Researcher: I want to understand the surface that a 76-residue minibinder covers on its target, the HTH iclR-type domain-containing protein from Psychrobacter. The stretch used may be one domain of it.
Target sequence: MMNGPIEKIFRIMRLINSSNQPLNPREIADKTDMNIRTVQRLALHLTEEGLIDFGNRSNGYEFMKKGLKV
Starting design: SEEEEESEDDSEIARIALRTARRVIVQIAEEDKIDLSADEVMALFMEALRVMLESGNIDDEPLIKKELRKVLKKLQ

Modeller: The binder covers mostly helical surface. At its center the target shows a greasy patch: Ile6, Ile9, Phe10, Met13 and Leu46, with Leu51 and Phe63 beside it. Around that lie charged and polar groups, including Arg41, His45 and Glu49, and the lysine-rich tail from Met64 to Val70. The binder lays two helices over the patch, and the loop between them meets the tail. No laboratory data enter here: the structures and the binding effects are all computed predictions.

Researcher: Start with a triple mutant: leucine 18 to glutamate, arginine 22 to methionine and alanine 38 to leucine. In the parent, Leu18 packs against the target's Ile9, His45, Leu46 and Glu49, Arg22 forms a salt bridge with its Glu49, and Ala38 rests on its Lys65 and Lys66. What would you expect this to do to the strength of binding, if anything?

Modeller: Weaken it greatly, by prediction. The parent stays. The model doesn't settle on a reliable placement, so I can't describe new contacts. A likely factor is Glu18, which puts a negative charge against greasy residues and near the target's own Glu49, but the three replacements aren't separated.

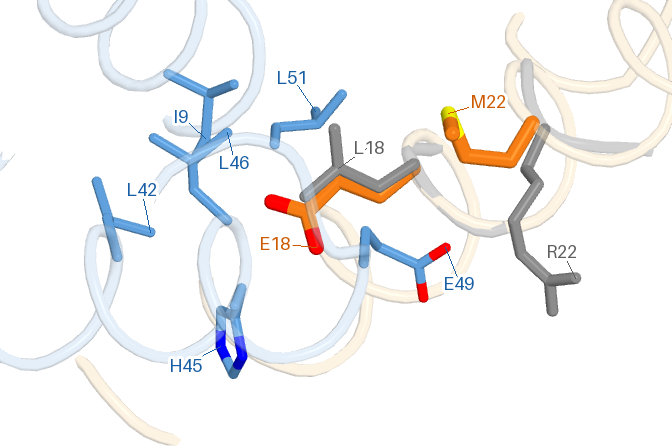
Leucine 18 to glutamate and arginine 22 to methionine, with the old side chains gray, the new ones orange and the target's Ile9, Leu42, His45, Leu46, Glu49 and Leu51 blue; the mutant is laid onto the parent's pose. In every panel, a dashed line is a polar contact in that particular model; some don't hold up in repeat predictions, and the text doesn't count them.

Researcher: Next, glutamate 30 to valine, late in the first helix. Glu30 lies against the target's Val70. Should we expect the binder to improve?

Modeller: No, no meaningful change is predicted, so the parent stays. Val30 only grazes the target's Val70. Valine is greasier but also shorter than glutamate, which may leave little net gain.

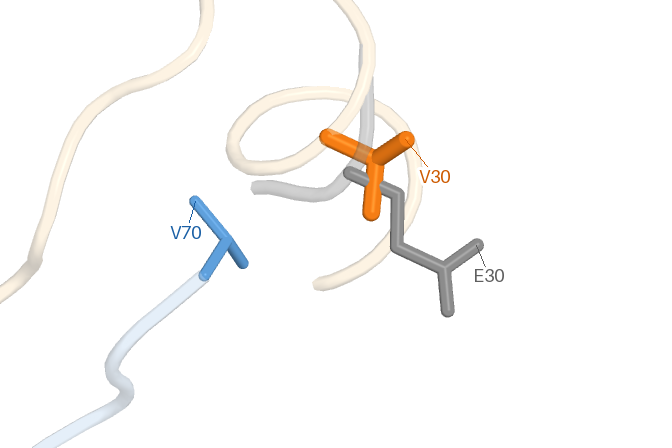
Glutamate 30 to valine, beside the target's Val70.

Researcher: Now three together: aspartate 10 to glutamate, glutamate 30 to leucine and phenylalanine 45 to tyrosine. Asp10 packs on the target's Pro5, Glu30 on its Val70, and Phe45, in the second helix, on its Leu51. Would binding remain the same?

Modeller: No, it is predicted to increase, and this mutant becomes the parent. Glu10 keeps Pro5 and adds a salt bridge with the target's Lys8. Leu30 still packs on Val70. Tyr45 keeps Leu51, and also packs on and hydrogen-bonds to the target's Glu49. The added polar contacts are a plausible reason, though nothing here says which replacement matters most.

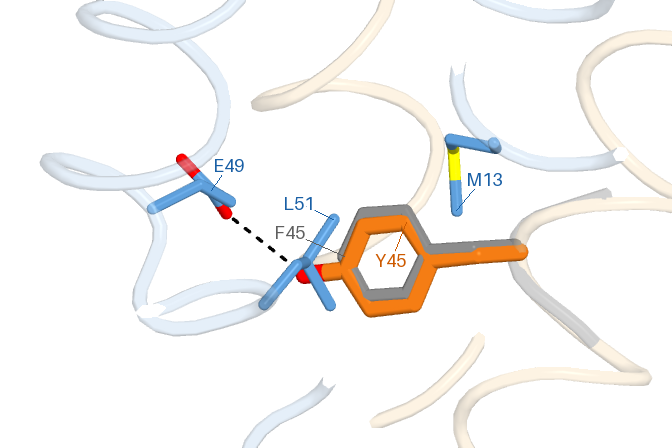
Phenylalanine 45 to tyrosine, with the target's Met13, Glu49 and Leu51.

Researcher: In that new parent, Ser11 packs on the target's His45 and hydrogen-bonds to it. What would serine 11 to aspartate do to binding?

Modeller: Probably nothing, according to the model, and the parent keeps its serine. Asp11 holds on to His45 and gains a salt bridge with the target's Arg41. That looks like an improvement on paper, but a salt bridge exposed to water often repays little more than it costs.

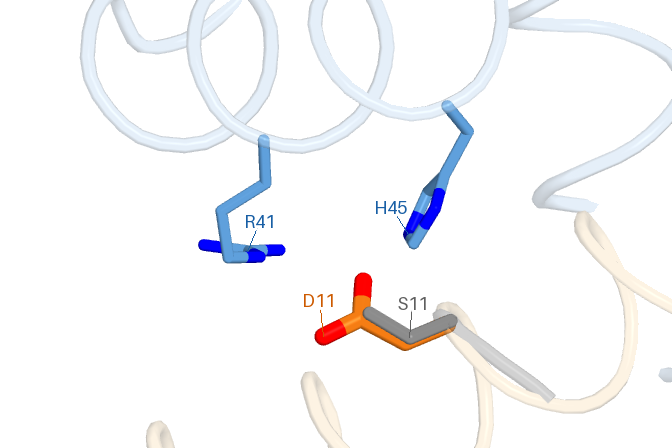
Serine 11 to aspartate, with the target's Arg41 and His45.

Researcher: Suppose that aspartate returns in company: glutamate 6 to leucine, serine 11 to aspartate and leucine 53 to isoleucine. Glu6 has no lasting contact with the target, Ser11 touches His45, and Leu53 packs on the target's Asn3, Ile6, Glu7 and Phe10. Should we expect improvement?

Modeller: Yes, improvement is predicted, and this is the new parent. Leu6 packs on the target's Thr38 and Leu42, while its backbone hydrogen-bonds to Thr38 and Arg41. Asp11 again pairs with Arg41 and keeps His45. Ile53 gives up Asn3 but keeps the other three. Nearby, the binder's Glu5 now forms a salt bridge with the target's Arg37, and Leu49 reaches Ile9; Glu10 loses Lys8, and Tyr45 no longer packs on Glu49. Leu6's new greasy contact may well contribute. Asp11 made no difference alone in the earlier parent, but Leu6 and Ile53 aren't separated.

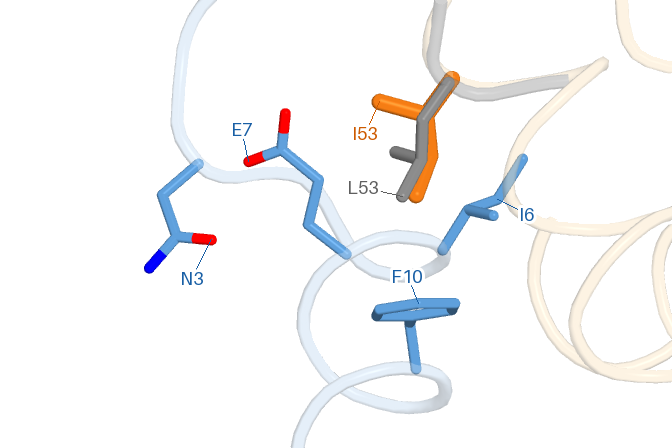
Leucine 53 to isoleucine, with the target's Asn3, Ile6, Glu7 and Phe10.

Researcher: Ile34, in the loop between the helices, has only a marginal contact with the target's Val70. If isoleucine 34 to valine were the only difference from the parent, would binding remain the same?

Modeller: Yes, it is predicted to stay about the same, and the parent is unchanged. Val34 has the same marginal contact. The two side chains differ little in size or greasiness.

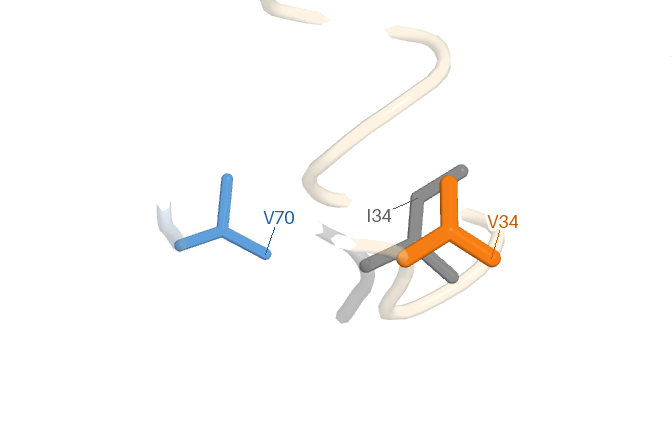
Isoleucine 34 to valine, near the target's Val70.

Researcher: Gly56 sits in the loop after the second helix, with no lasting contact. What would glycine 56 to asparagine do?

Modeller: Probably nothing, the model says; the parent stands. Asn56 does hydrogen-bond to the target's Asn3. A single polar contact there may simply replace contacts with water.

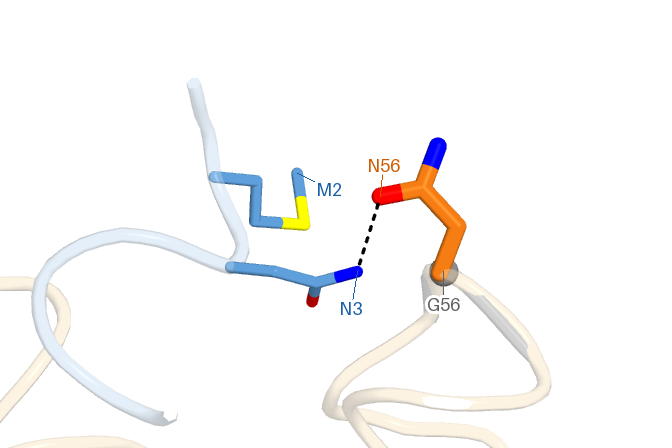
Glycine 56 to asparagine, with the target's Met2 and Asn3.

Researcher: And glutamate 2 to asparagine, near the binder's start? Glu2 has no steady contact either. Should the binder improve?

Modeller: No meaningful change is predicted, and the parent stays. Asn2 finds no steady partner on the target, so removing the charge has little to act on.

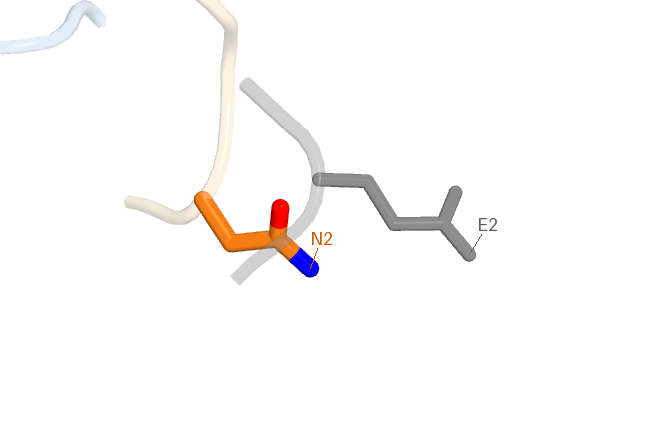
Glutamate 2 to asparagine, with the old binder laid onto the new pose and no target residue close enough to be drawn.

Researcher: Met42, early in the second helix, packs on the target's Asn17 and Phe63. If methionine 42 to proline were the only difference, would binding remain the same?

Modeller: No, it is predicted to increase, and the proline mutant becomes the parent. Pro42 keeps Phe63 but loses Asn17. Elsewhere, Tyr45 now packs on the target's Met13, and Ile53's backbone hydrogen-bonds to Asn3. Proline often disrupts helices, but is better tolerated near their beginnings, which may be why it fits here. The contacts alone don't fully explain the gain.

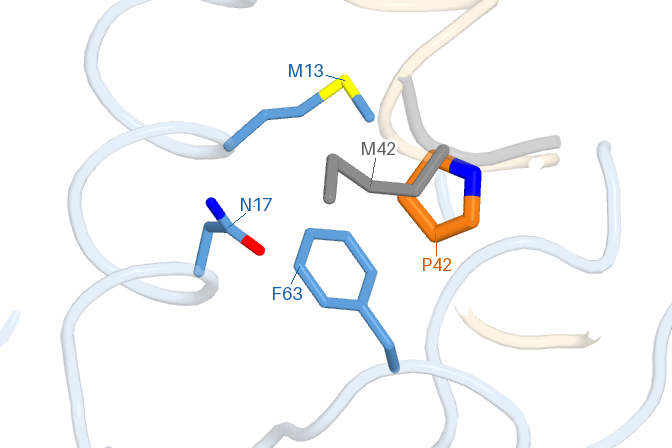
Methionine 42 to proline, with the target's Met13, Asn17 and Phe63.

Researcher: Another triple: glutamate 4 to asparagine, glutamate 10 to aspartate and isoleucine 13 to threonine. Glu4's backbone hydrogen-bonds to the target's Thr38, Glu10 packs on Pro5, and Ile13 packs on Pro5 and Ile6. What happens to binding?

Modeller: Probably nothing, by prediction, so the parent remains. Asn4 merely brushes Thr38, but Asp10 still packs on Pro5, and Thr13 on both Pro5 and Ile6. The binder's Ala29 also settles on Val70. The largely preserved packing may explain the tie, although opposing effects could be hidden within the group.

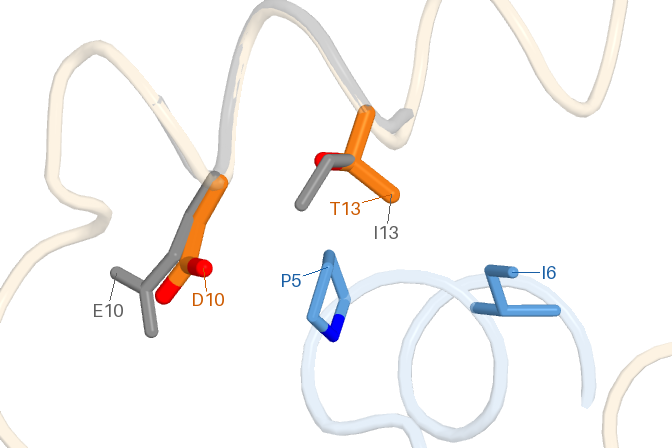
Isoleucine 13 to threonine and glutamate 10 to aspartate, with the target's Pro5 and Ile6.

Researcher: Tyr45 packs on the target's Met13 and Leu51 in the parent. If we introduced tyrosine 45 to alanine, should we expect improvement?

Modeller: No, a decline is predicted, and the parent keeps its tyrosine. Ala45 still meets Met13 but loses Leu51. Leu18 also loses its packing on the target's Glu49, while Arg19 gains contact with Glu49 and Ala29 with Val70. Alanine is probably too small to fill the space left by the aromatic ring.

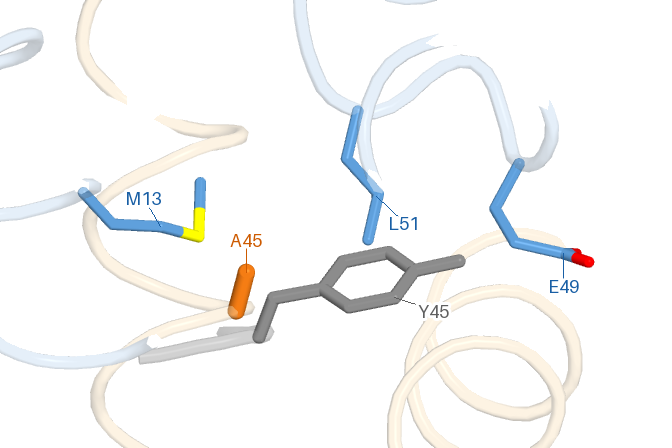
Tyrosine 45 to alanine, with the target's Met13, Glu49 and Leu51.

Researcher: Consider leucine 18 to tyrosine, aspartate 35 to isoleucine and proline 42 to isoleucine. Leu18 packs on the target's Ile9, His45, Leu46 and Glu49. Asp35 packs on Lys69 and hydrogen-bonds to the backbone of Val70, and Pro42 packs on Phe63. Would binding remain the same?

Modeller: No, it is predicted to fall sharply; the parent stays. Tyr18 keeps all four neighbors and adds a hydrogen bond to the backbone of the target's Leu42. Ile35 still packs on Lys69 but loses the bond to Val70, and Ile42 keeps Phe63. Ala38 and Val41 shift onto Met64, Val41 leaves Gly67, and Asp11 no longer packs on His45. Losing Asp35's charge and hydrogen bond beside the lysine-rich tail may hurt, but the contacts don't account for so large a drop, and the replacements aren't separated.

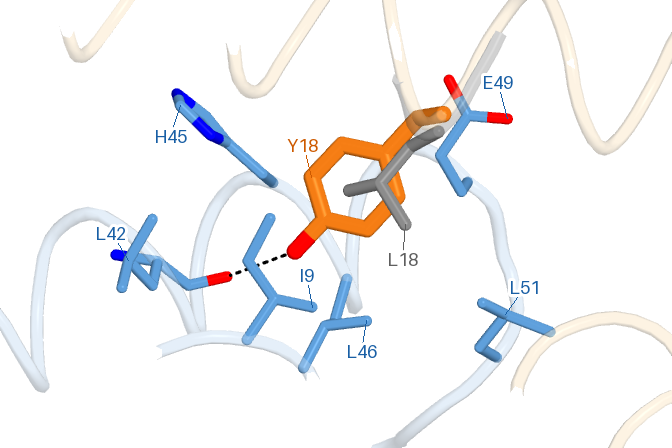
Leucine 18 to tyrosine, with the target's Ile9, Leu42, His45, Leu46, Glu49 and Leu51.

Researcher: Now alanine 29 to arginine, alanine 38 to glutamate and proline 42 to alanine. Ala29 grazes the target's Leu68 and Val70, Ala38 packs on Lys65 and Lys66, and Pro42 on Phe63. What would you expect?

Modeller: Probably weaker binding, by prediction, with the parent unchanged. Arg29 only skims Val70. Glu38 sits loosely near Met64, Lys65, Lys66 and Lys69, and Ala42 still packs on Phe63. Glu4's backbone bond to Thr38, Leu30's packing on Val70 and Asp35's packing on Lys69 all disappear. Glutamate among lysines sounds favorable by charge, yet the bulkier side chains may disturb the fit against the tail. The shares of the three remain unknown.

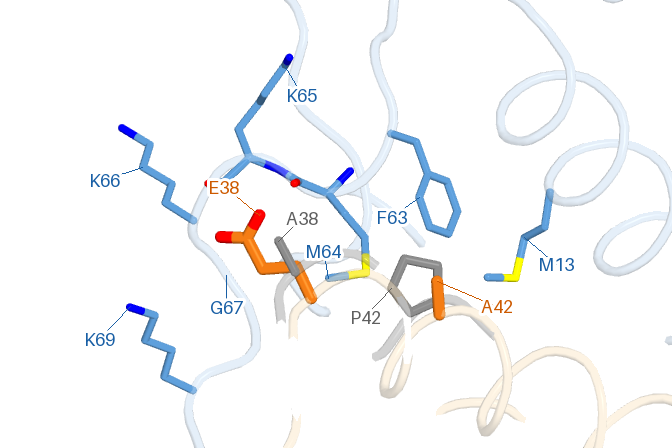
Alanine 38 to glutamate and proline 42 to alanine, with the target's Met13, Phe63, Met64, Lys65, Lys66, Gly67 and Lys69.

Researcher: Ser37, also in the connecting loop, lightly touches the target's Gly67. Would serine 37 to threonine improve the binder?

Modeller: No meaningful change is predicted, and the parent stays. Thr37 touches Gly67 just as lightly. It adds little bulk and keeps the hydroxyl group.

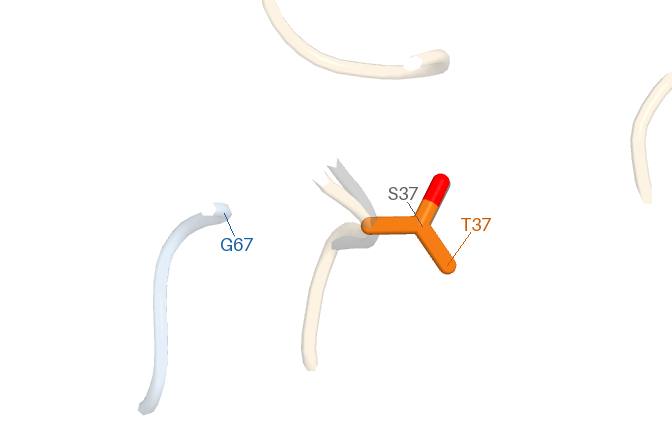
Serine 37 to threonine, near the target's Gly67.

Researcher: Back to position 11. Asp11 packs on the target's Arg41 and His45, pairs with Arg41 and hydrogen-bonds to His45. If aspartate 11 to asparagine were the only difference, would binding remain the same?

Modeller: Yes, about the same, according to the prediction; the parent keeps Asp11. Asn11 retains the packing and the bond to His45, losing only the salt bridge. That agrees with the earlier serine comparison: the charge pair seems to add little.

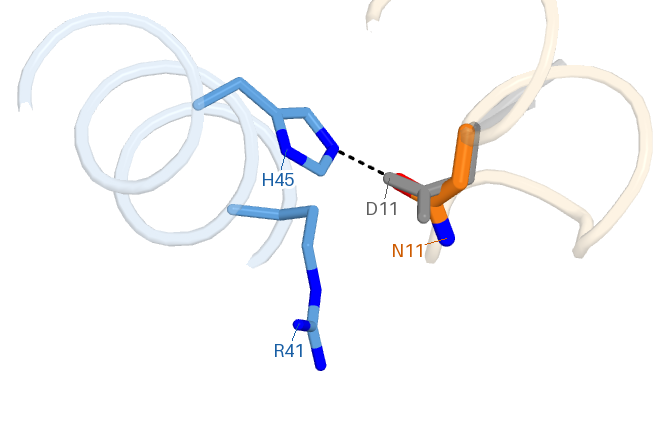
Aspartate 11 to asparagine, with the target's Arg41 and His45.

Researcher: Finally, alanine 17 to glutamine, valine 41 to isoleucine and leucine 49 to glutamine. Ala17 packs on the target's Ile6, Val41 on Gly67, and Leu49 on Ile6, Ile9 and Phe10. What does this do to binding?

Modeller: Weaken it greatly, the model predicts, so the parent stands. Gln17 still packs on Ile6, Ile41 trades Gly67 for a faint touch on Leu51, and Gln49 loses Ile9. Leu6's backbone gains a bond to Thr38 as Glu4's loses one, Ile13 leaves Ile6, and Leu30 leaves Val70. Polar glutamines in the greasy patch are a likely cause, though the three changes came together.

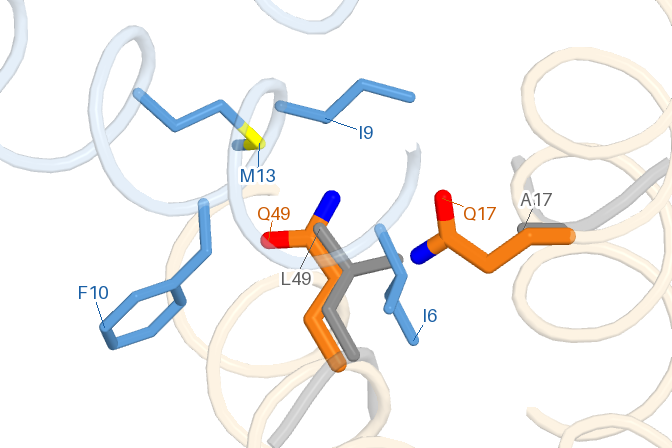
Leucine 49 to glutamine and alanine 17 to glutamine, with the target's Ile6, Ile9, Phe10 and Met13.

Researcher: Which design is the overall best, then?

Modeller: The proline 42 mutant, which also carries Leu6, Glu10, Asp11, Leu30, Tyr45 and Ile53. Its binding is predicted to be far better than the starting design's.
Final design: SEEEELSEDEDEIARIALRTARRVIVQIALEDKIDLSADEVPALYMEALRVMIESGNIDDEPLIKKELRKVLKKLQ

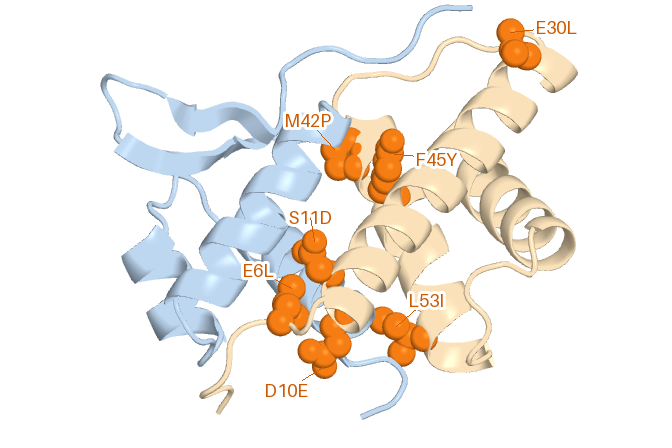
The whole complex, with the target pale blue, the binder pale orange and the side chains that differ from the starting design shown as orange spheres.

Researcher: What does this target want from a binder?

Modeller: The predictions favor a greasy core. Leu18, Leu49 and Ile53 cover the target's Ile6, Ile9, Phe10 and Leu46. Position 53 seems to accept leucine or isoleucine, while both groups that replaced Leu18, and the one that replaced Leu49, did much worse. Position 45 needs bulk: alanine alone costs binding, although tyrosine was never compared with phenylalanine in isolation. At 42, proline beats methionine on its own; isoleucine and alanine appeared only in losing groups.

Along the edges, polarity has its place. Asp35 suits the tail, holding Val70's backbone beside Lys69, and position 11 works with serine, aspartate or asparagine near His45. A small alanine at 38 looks safest, since leucine and glutamate both came in losing groups. Leu6 and Leu30 arrived with gains, but their own shares are unproven. Positions 2, 34, 37 and 56 tolerated the single replacements tried.

What to avoid, on these predictions, is placing charged or polar side chains in the central patch, shaving Tyr45 down, or counting on one extra surface hydrogen bond or salt bridge to strengthen binding.